Biochemist: The target is a fatty acid-binding protein from Plakobranchidae: MDSSFIGSWKLDPSKNVGMEAFGKAMGLPPDQVENYNKLSYVVTMTQDGEKFTVSVDFAGAMPNRSYTMKLGETIDYNSAAGVTAKLTVTMDNGKVLETYENEEKKTKWTVQRSVAGNEMTAVTKLGDATLTQVLIKV

The starting binder has 69 residues: SFEELSEEARAIIELAKTYSDDPEVIKFLQELFARAEERGKYSEKEIRALRSVFLAIFFSSKGIPLPSP

The two are predicted to dock like this:
Amino acid sequence: MDSSFIGSWKLDPSKNVGMEAFGKAMGLPPDQVENYNKLSYVVTMTQDGEKFTVSVDFAGAMPNRSYTMKLGETIDYNSAAGVTAKLTVTMDNGKVLETYENEEKKTKWTVQRSVAGNEMTAVTKLGDATLTQVLIKV
Amino acid sequence: SFEELSEEARAIIELAKTYSDDPEVIKFLQELFARAEERGKYSEKEIRALRSVFLAIFFSSKGIPLPSP
């Protein structure tokens, strides 16, 4: 994993782009779109040799989550709600691509991450829906 | 209001019992509910937690984990 991604990153909800349209496309009730648009957490990325670890600190809003893997490896990923998905992480032109597939529901989505200075931009794509989020290095 | 938040919390707990396969989520919600009901109010942190868990459960029902880290 590119060293620019290593560190701790806090989601800045004020910089979300496309949340209303994304939430609507997902069928999320309008009041829950507002709650989603306010969600924040801290992501910590570390690396030891070929393995990297991603940890999410929800500051008590949900149980914390972490996973450890290699680039190109597919692992079982459990979200904070316990949903199992297959997760594969690759690098493409200095960007991180996370590919999630839920075999039971037959859904696929991706998150592409890029770093510029102290900002990480995360673009989530699910079908035609796109959500852009920005995390600030802390 | 407390009454509205109490109804919301109970609804989210029942939703979690139906759709979550993570017993830690159910335990987390039940403990939060018990503490807030005993105090007679919900803190801002507790309100955020209720709504964050609802989002996770909603996305789980669609086969999507909450936005990945």

What is the site like?

Structural biologist: It spans target helices bearing Met26 and Tyr36, loops bearing Ala61, Met62 and Ala81, and strands bearing Tyr77, Trp109 and Arg113. The starting binder has no reliable pose. All structures and binding effects here are computed, not measured, and may be mistaken.

Biochemist: What does D22S/F58Q do?

Structural biologist: It is predicted to be harmful. The binder loses a loop charge and a helix 3 aromatic, but neither version docks convincingly, so contacts cannot say why.

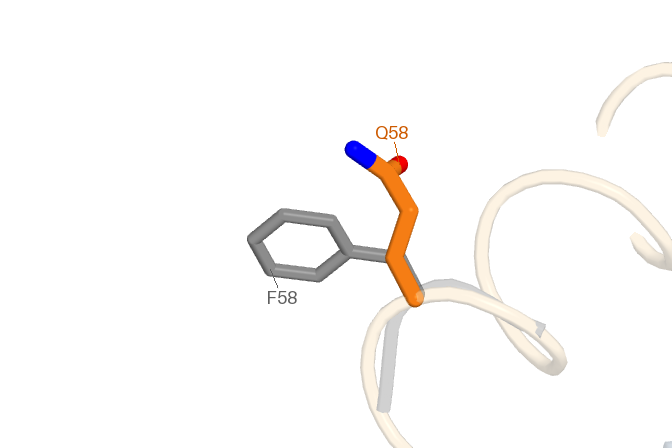
F58Q with the old binder laid onto the new pose, old side chain gray and new orange, and no target residue (blue elsewhere) near enough to draw. Here and below, any dashes link polar atoms that lie close in one sampled model; the text goes by what most predictions agree on, which may be fewer bonds.

Biochemist: And S52T/I64L?

Structural biologist: This mutant is predicted to be helpful and becomes the reference, the design to beat. A pose emerges, with Thr52 in helix 3 against target Ala61 and Met62, and loop residue Leu64 against target Met26, Trp109 and Leu126. Both patches suit nonpolar groups, though neither substitution is isolated.

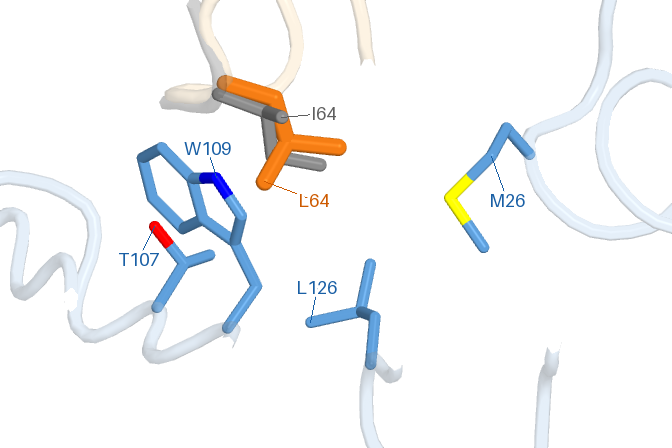
I64L with target Met26, Thr107, Trp109 and Leu126.

Biochemist: What about F28Y/A49G/T52K/F54L?

Structural biologist: It is predicted to be very harmful, and the pose becomes uncertain. In the reference, binder Phe28, Ala49 and Thr52 all meet target Ala61, while Phe54 lies on target Pro29 and Gln32. Adding a hydroxyl and a charge around that nonpolar alanine may be costly, and glycine could loosen helix 3.

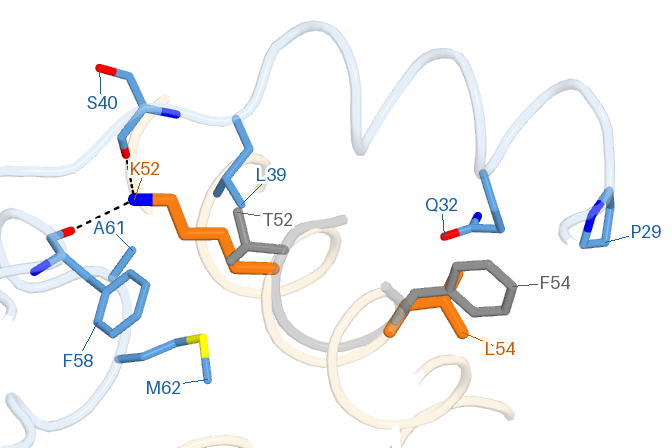
T52K/F54L with target Pro29, Gln32, Ala61 and Met62.

Biochemist: Next is D21E/F58L/G63E/S68L.

Structural biologist: Also predicted to be very harmful, with no dependable pose. It shrinks binder Phe58, which covers target Met26 through Pro29, and enlarges Gly63 and Ser68, whose backbones hydrogen-bond to target Thr107 and Tyr41. The binder's tail may lack room for bigger residues.

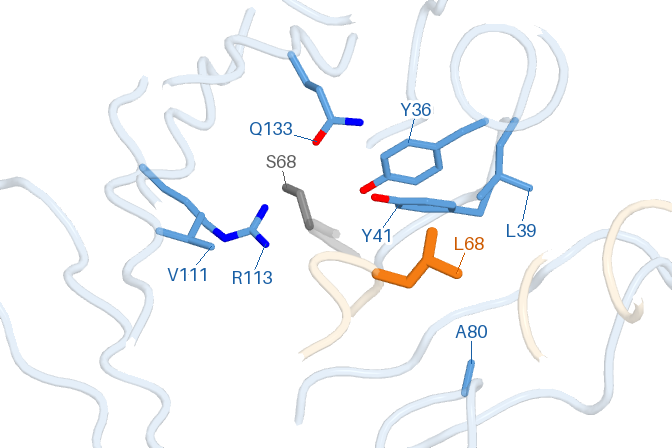
S68L with target Tyr36, Tyr41, Arg113 and Gln133.

Biochemist: How does R48Y/R51H/F54K/L64I fare?

Structural biologist: It is predicted to be very helpful and is the new reference. Arg48 hydrogen-bonded to the target backbone at Phe58 and Ala59; Tyr48 bonds to that of Ser40 and also rests on target Ala61. Lys54 gives up target Pro29 but forms a salt bridge with target Asp31. His51 and the restored Ile64 keep their predecessors' partners. The new contacts at 48 and 54 are plausible causes, but the credit cannot be divided.

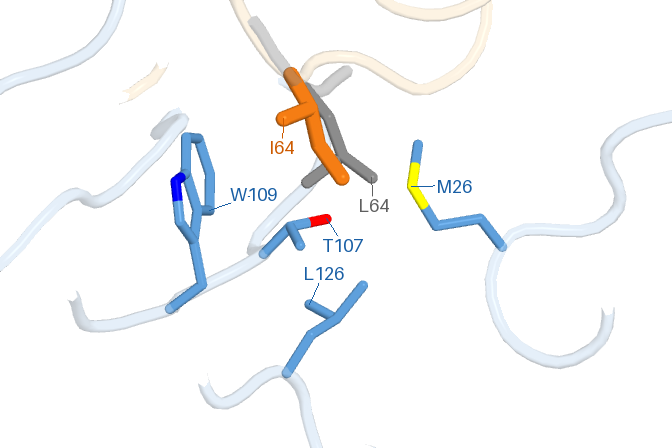
L64I with target Met26, Thr107, Trp109 and Leu126.

Biochemist: And S68G alone?

Structural biologist: That is predicted to be helpful, so it carries forward. Ser68 touched target Tyr100 and hydrogen-bonded to Trp109, whereas Gly68 bonds through its backbone to target Tyr41 and Arg113. Glycine's flexibility probably lets the tail settle differently. Binder Phe58 and Phe59 also gain target Met26 and Phe22, respectively, though the Lys54 salt bridge goes.

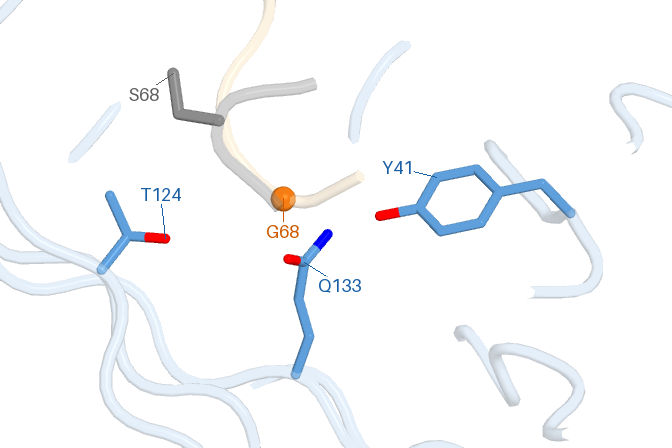
S68G, with the old binder laid onto the new pose, beside target Tyr41, Thr124 and Gln133.

Biochemist: What happens with A49E/F58L?

Structural biologist: The pair is predicted to be very harmful. Leu58 keeps target Leu28 and reaches Gln32, but loses Met26, Gly27 and Pro29, suggesting that this surface needs a broad ring. Glu49 still meets target Ala61, now bringing a charge to a nonpolar spot.

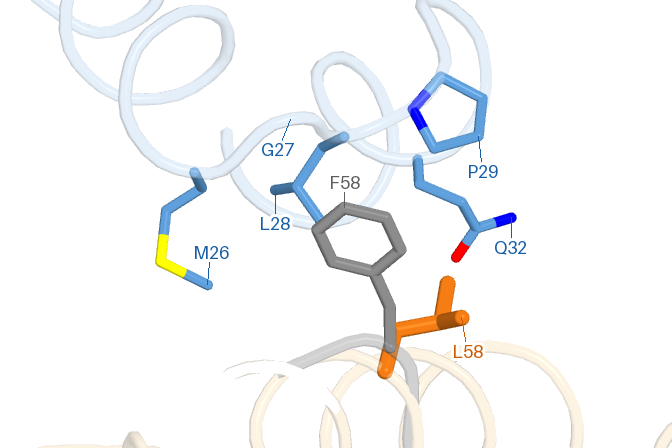
F58L with target Met26, Gly27, Leu28, Pro29 and Gln32.

Biochemist: Then S20P/D22N/S60R/L66P?

Structural biologist: It is predicted to be strongly harmful. Pro20 loses serine's hydrogen bond to the target Ala81 backbone, and Asn22 loses the salt bridge to target Arg65. Arg60 trades Ala81 for target Gly82 and Glu104. Pro66 leaves target Tyr36 for the Tyr77 and Trp109 patch, so the tail apparently shifts.

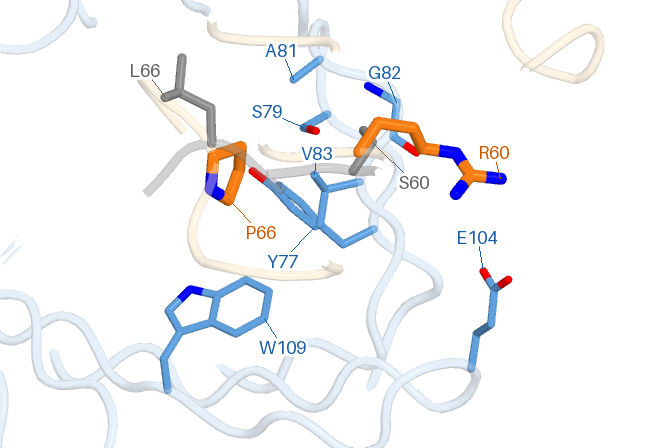
L66P/S60R with target Tyr77, Ala81, Gly82, Glu104 and Trp109.

Biochemist: What of A56E/P65E/P69G?

Structural biologist: This mutant is predicted to be very harmful, despite new polar bonds from Glu56 to target Arg65 and from Glu65 to target Ser79. Both carboxylates sit against hydrophobic residues, target Met62 and Trp109 respectively, where shedding water may cost more than those bonds repay. Gly69 also abandons proline's packing on target Tyr41, Val56 and Phe58.

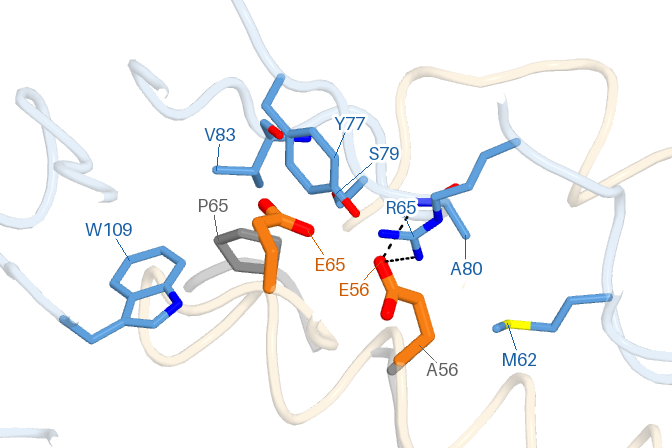
P65E/A56E with target Met62, Arg65, Tyr77, Ser79 and Trp109.

Biochemist: And D22N/A49I/V53A/A56L?

Structural biologist: Again it is predicted to be very harmful. Asn22 loses target Arg65, and Ala53 only grazes target Met62, which valine packed against. The larger Ile49 and Leu56 reach target Gly60 and Ala81, yet binder Thr52 loses Met62. Perhaps the redistributed bulk unseats helix 3.

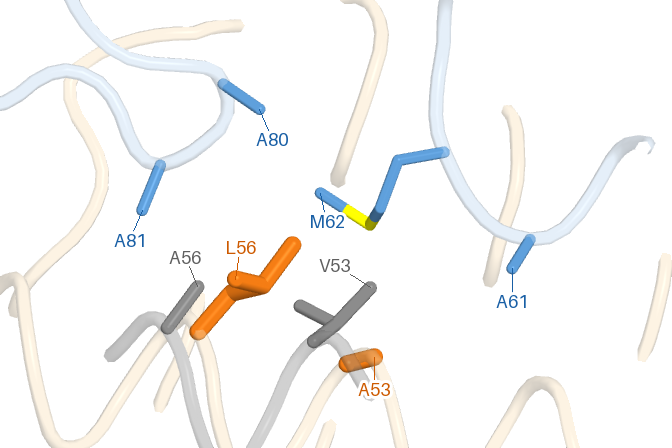
A56L/V53A with target Ala61, Met62, Ala80 and Ala81.

Biochemist: How about F28L/V53A/G63I?

Structural biologist: It is predicted to be severely harmful, leaving no trustworthy pose. Binder Phe28 and Val53 both shrink where they held target Met62. Gly63, whose backbone bonded to target Asn102, gains a branched side chain that may hinder the turn out of helix 3.

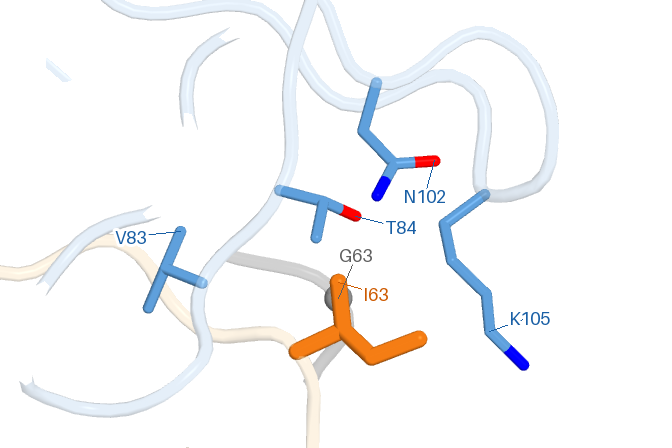
G63I with target Val83, Thr84, Asn102 and Lys105.

Biochemist: Next, D21Y/F28Y/F58V/P65V.

Structural biologist: That is predicted to be very harmful. Tyr21 gains target Ala80 and Ala81, and Val65 keeps proline's partners. However, Tyr28 hydrogen-bonds to the target Gly60 backbone while losing Met62 and Pro63, and Val58 leaves target Met26 through Pro29 for Gln32. The lost aromatic packing is the likeliest explanation.

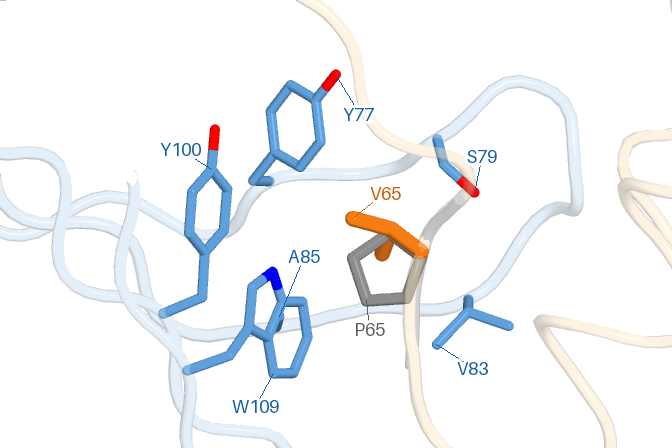
P65V with target Tyr77, Ser79, Val83 and Trp109.

Biochemist: And F28L/Y48F/H51W/A56D?

Structural biologist: This too is predicted to be very harmful. Leu28 retains only target Pro63, and Phe48 lacks the hydroxyl that bonded to target Ser40. Trp51 adds target Lys38, while Asp56 bonds to the target Ala80 backbone but puts a charge against Met62. The gains apparently cannot offset the losses.

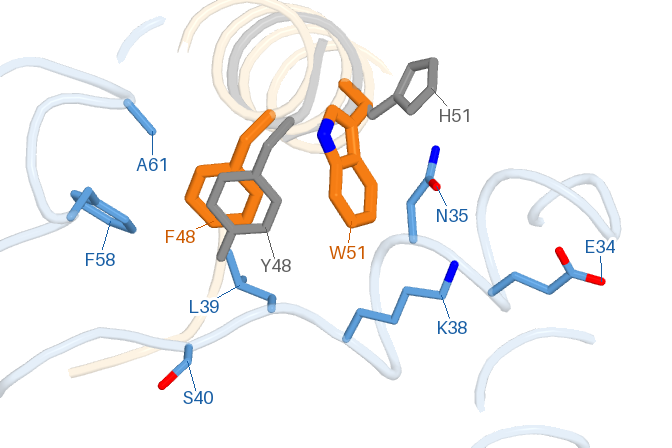
Y48F/H51W with target Asn35, Lys38, Leu39, Ser40 and Ala61.

Biochemist: What does P69T do by itself?

Structural biologist: It is predicted to be harmless, with essentially no change, so the reference stays. The binder's last residue still packs against target Tyr41, Val56 and Phe58, while its backbone bonding moves from target Arg113 to Arg65 and Tyr77. Either compact side chain seems to fit.

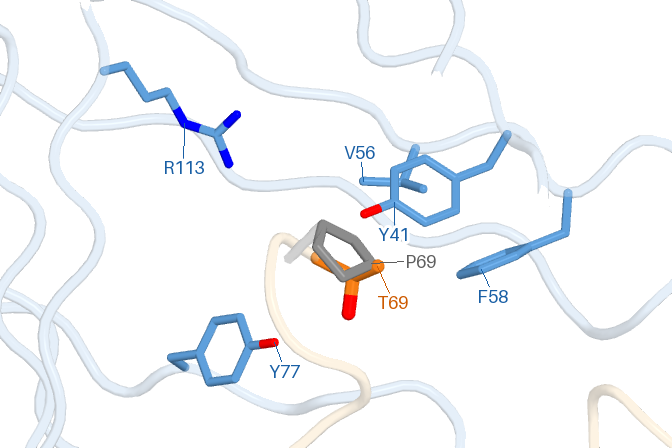
P69T with target Tyr41, Val56, Phe58, Tyr77 and Arg113.

Biochemist: And combined, as D22A/V25L/P69T?

Structural biologist: The combination is predicted to be helpful and becomes the reference. Ala22 gives up the salt bridge to target Arg65 and rests on Ala81. Leu25, in helix 2, moves from target Pro63 and Ala80 to Met62 and Ala81. Since P69T alone changes little, this nonpolar pair probably supplies the gain. It also cautions against blaming the earlier D22N mutants on that salt bridge.

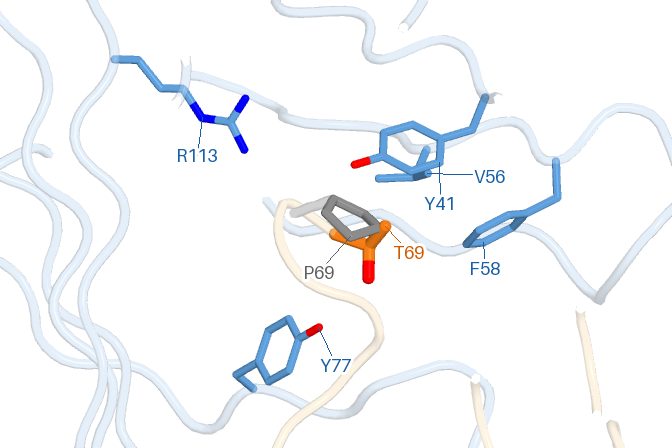
P69T with target Tyr41, Val56, Phe58, Tyr77 and Arg113.

Biochemist: What about E37K/S60A/L66I?

Structural biologist: It is predicted to be harmless but no improvement, and is not kept. Binder position 37 has no stable target contact with either charge. Ala60 loses the hydrogen bond to target Ala81, while Ile66 keeps target Leu39 and adds Tyr36. These effects may be small or may cancel.

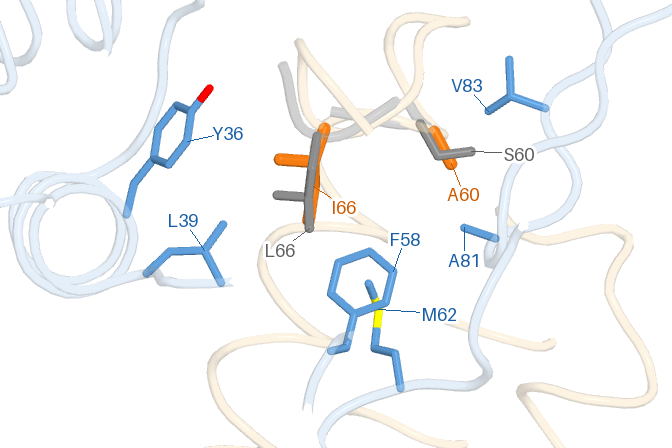
L66I/S60A with target Tyr36, Leu39, Ala81 and Val83.

Biochemist: Then F28S/Y48F/A49L?

Structural biologist: That mutant is predicted to be very harmful. Ser28 loses the phenylalanine's whole footprint, target Gly60 through Pro63, and Phe48 loses the Ser40 bond and the Ala61 packing. Leu49 adds target Gly60, but binder Thr52 and Val53 come off Met62, suggesting that the grip on this loop loosens.

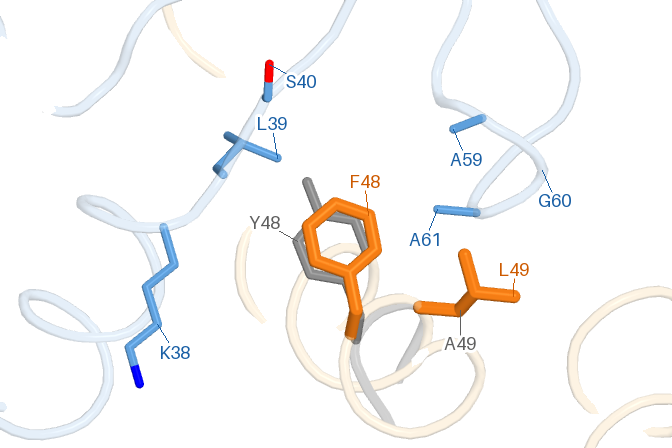
Y48F/A49L with target Leu39, Ser40, Gly60 and Ala61.

Biochemist: And S20T/E24N/L55Q/P65A?

Structural biologist: It is predicted to be highly harmful. Thr20 keeps target Ala81, but Asn24 loses the salt bridge to target Arg65, and Ala65 keeps target Trp109 without Tyr77. Gln55 hydrogen-bonds to target Gln32, Asn35 and Tyr36 while losing Leu28. Here again, added polar bonds seem a poor trade for hydrophobic packing.

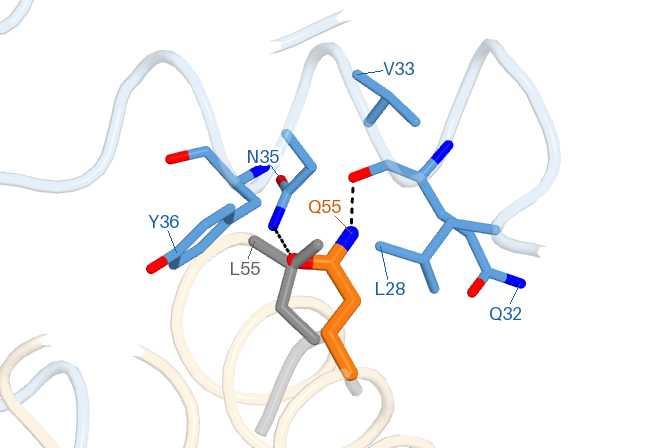
L55Q with target Leu28, Gln32, Asn35 and Tyr36.

Biochemist: Which design comes out best?

Structural biologist: The D22A/V25L/P69T mutant, which also carries R48Y/R51H/S52T/F54K/S68G. It has a confident modelled interface and is predicted to bind far better than the start.

Its sequence is: SFEELSEEARAIIELAKTYSDAPELIKFLQELFARAEERGKYSEKEIYALHTVKLAIFFSSKGIPLPGT

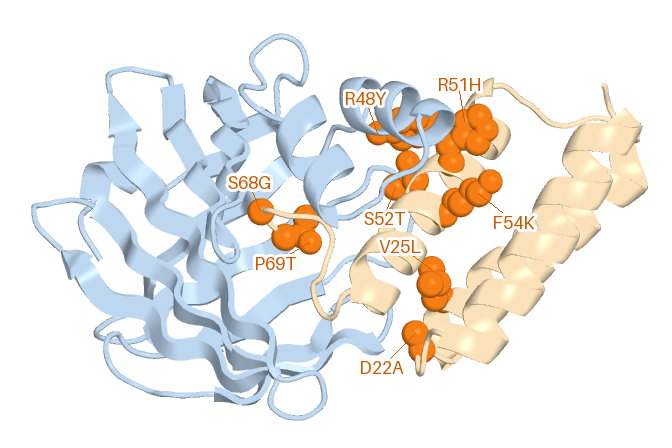
The final complex, with the target pale blue, the binder pale orange and side chains that differ from the start as orange spheres.

Biochemist: So what does this target want from a binder?

Structural biologist: The predictions favor nonpolar packing in three areas, though most of the evidence comes from combined substitutions. The target's Gly60 to Pro63 loop takes binder Phe28, Leu25, Thr52 and Val53, with small alanines at 49 and 56. At its edges, binder Tyr48 bonds to target Ser40, and binder Glu24 pairs with target Arg65.

The target's helical side, from Phe22 to Tyr36, takes binder Leu55, Phe58 and Phe59, with polar His51 and Lys54 beside target Asn35 and Gln32.

The target's strands take the binder's tail, with hydrophobic Ile64 and Pro65 on Trp109, glycines at 63 and 68 making backbone hydrogen bonds, and proline or threonine at 69.

The predictions argue against replacing binder Phe28 or Phe58, removing the Tyr48 hydroxyl, enlarging the tail's glycines, or putting charges against target Ala61, Met62 or Trp109, even when doing so adds a hydrogen bond or salt bridge.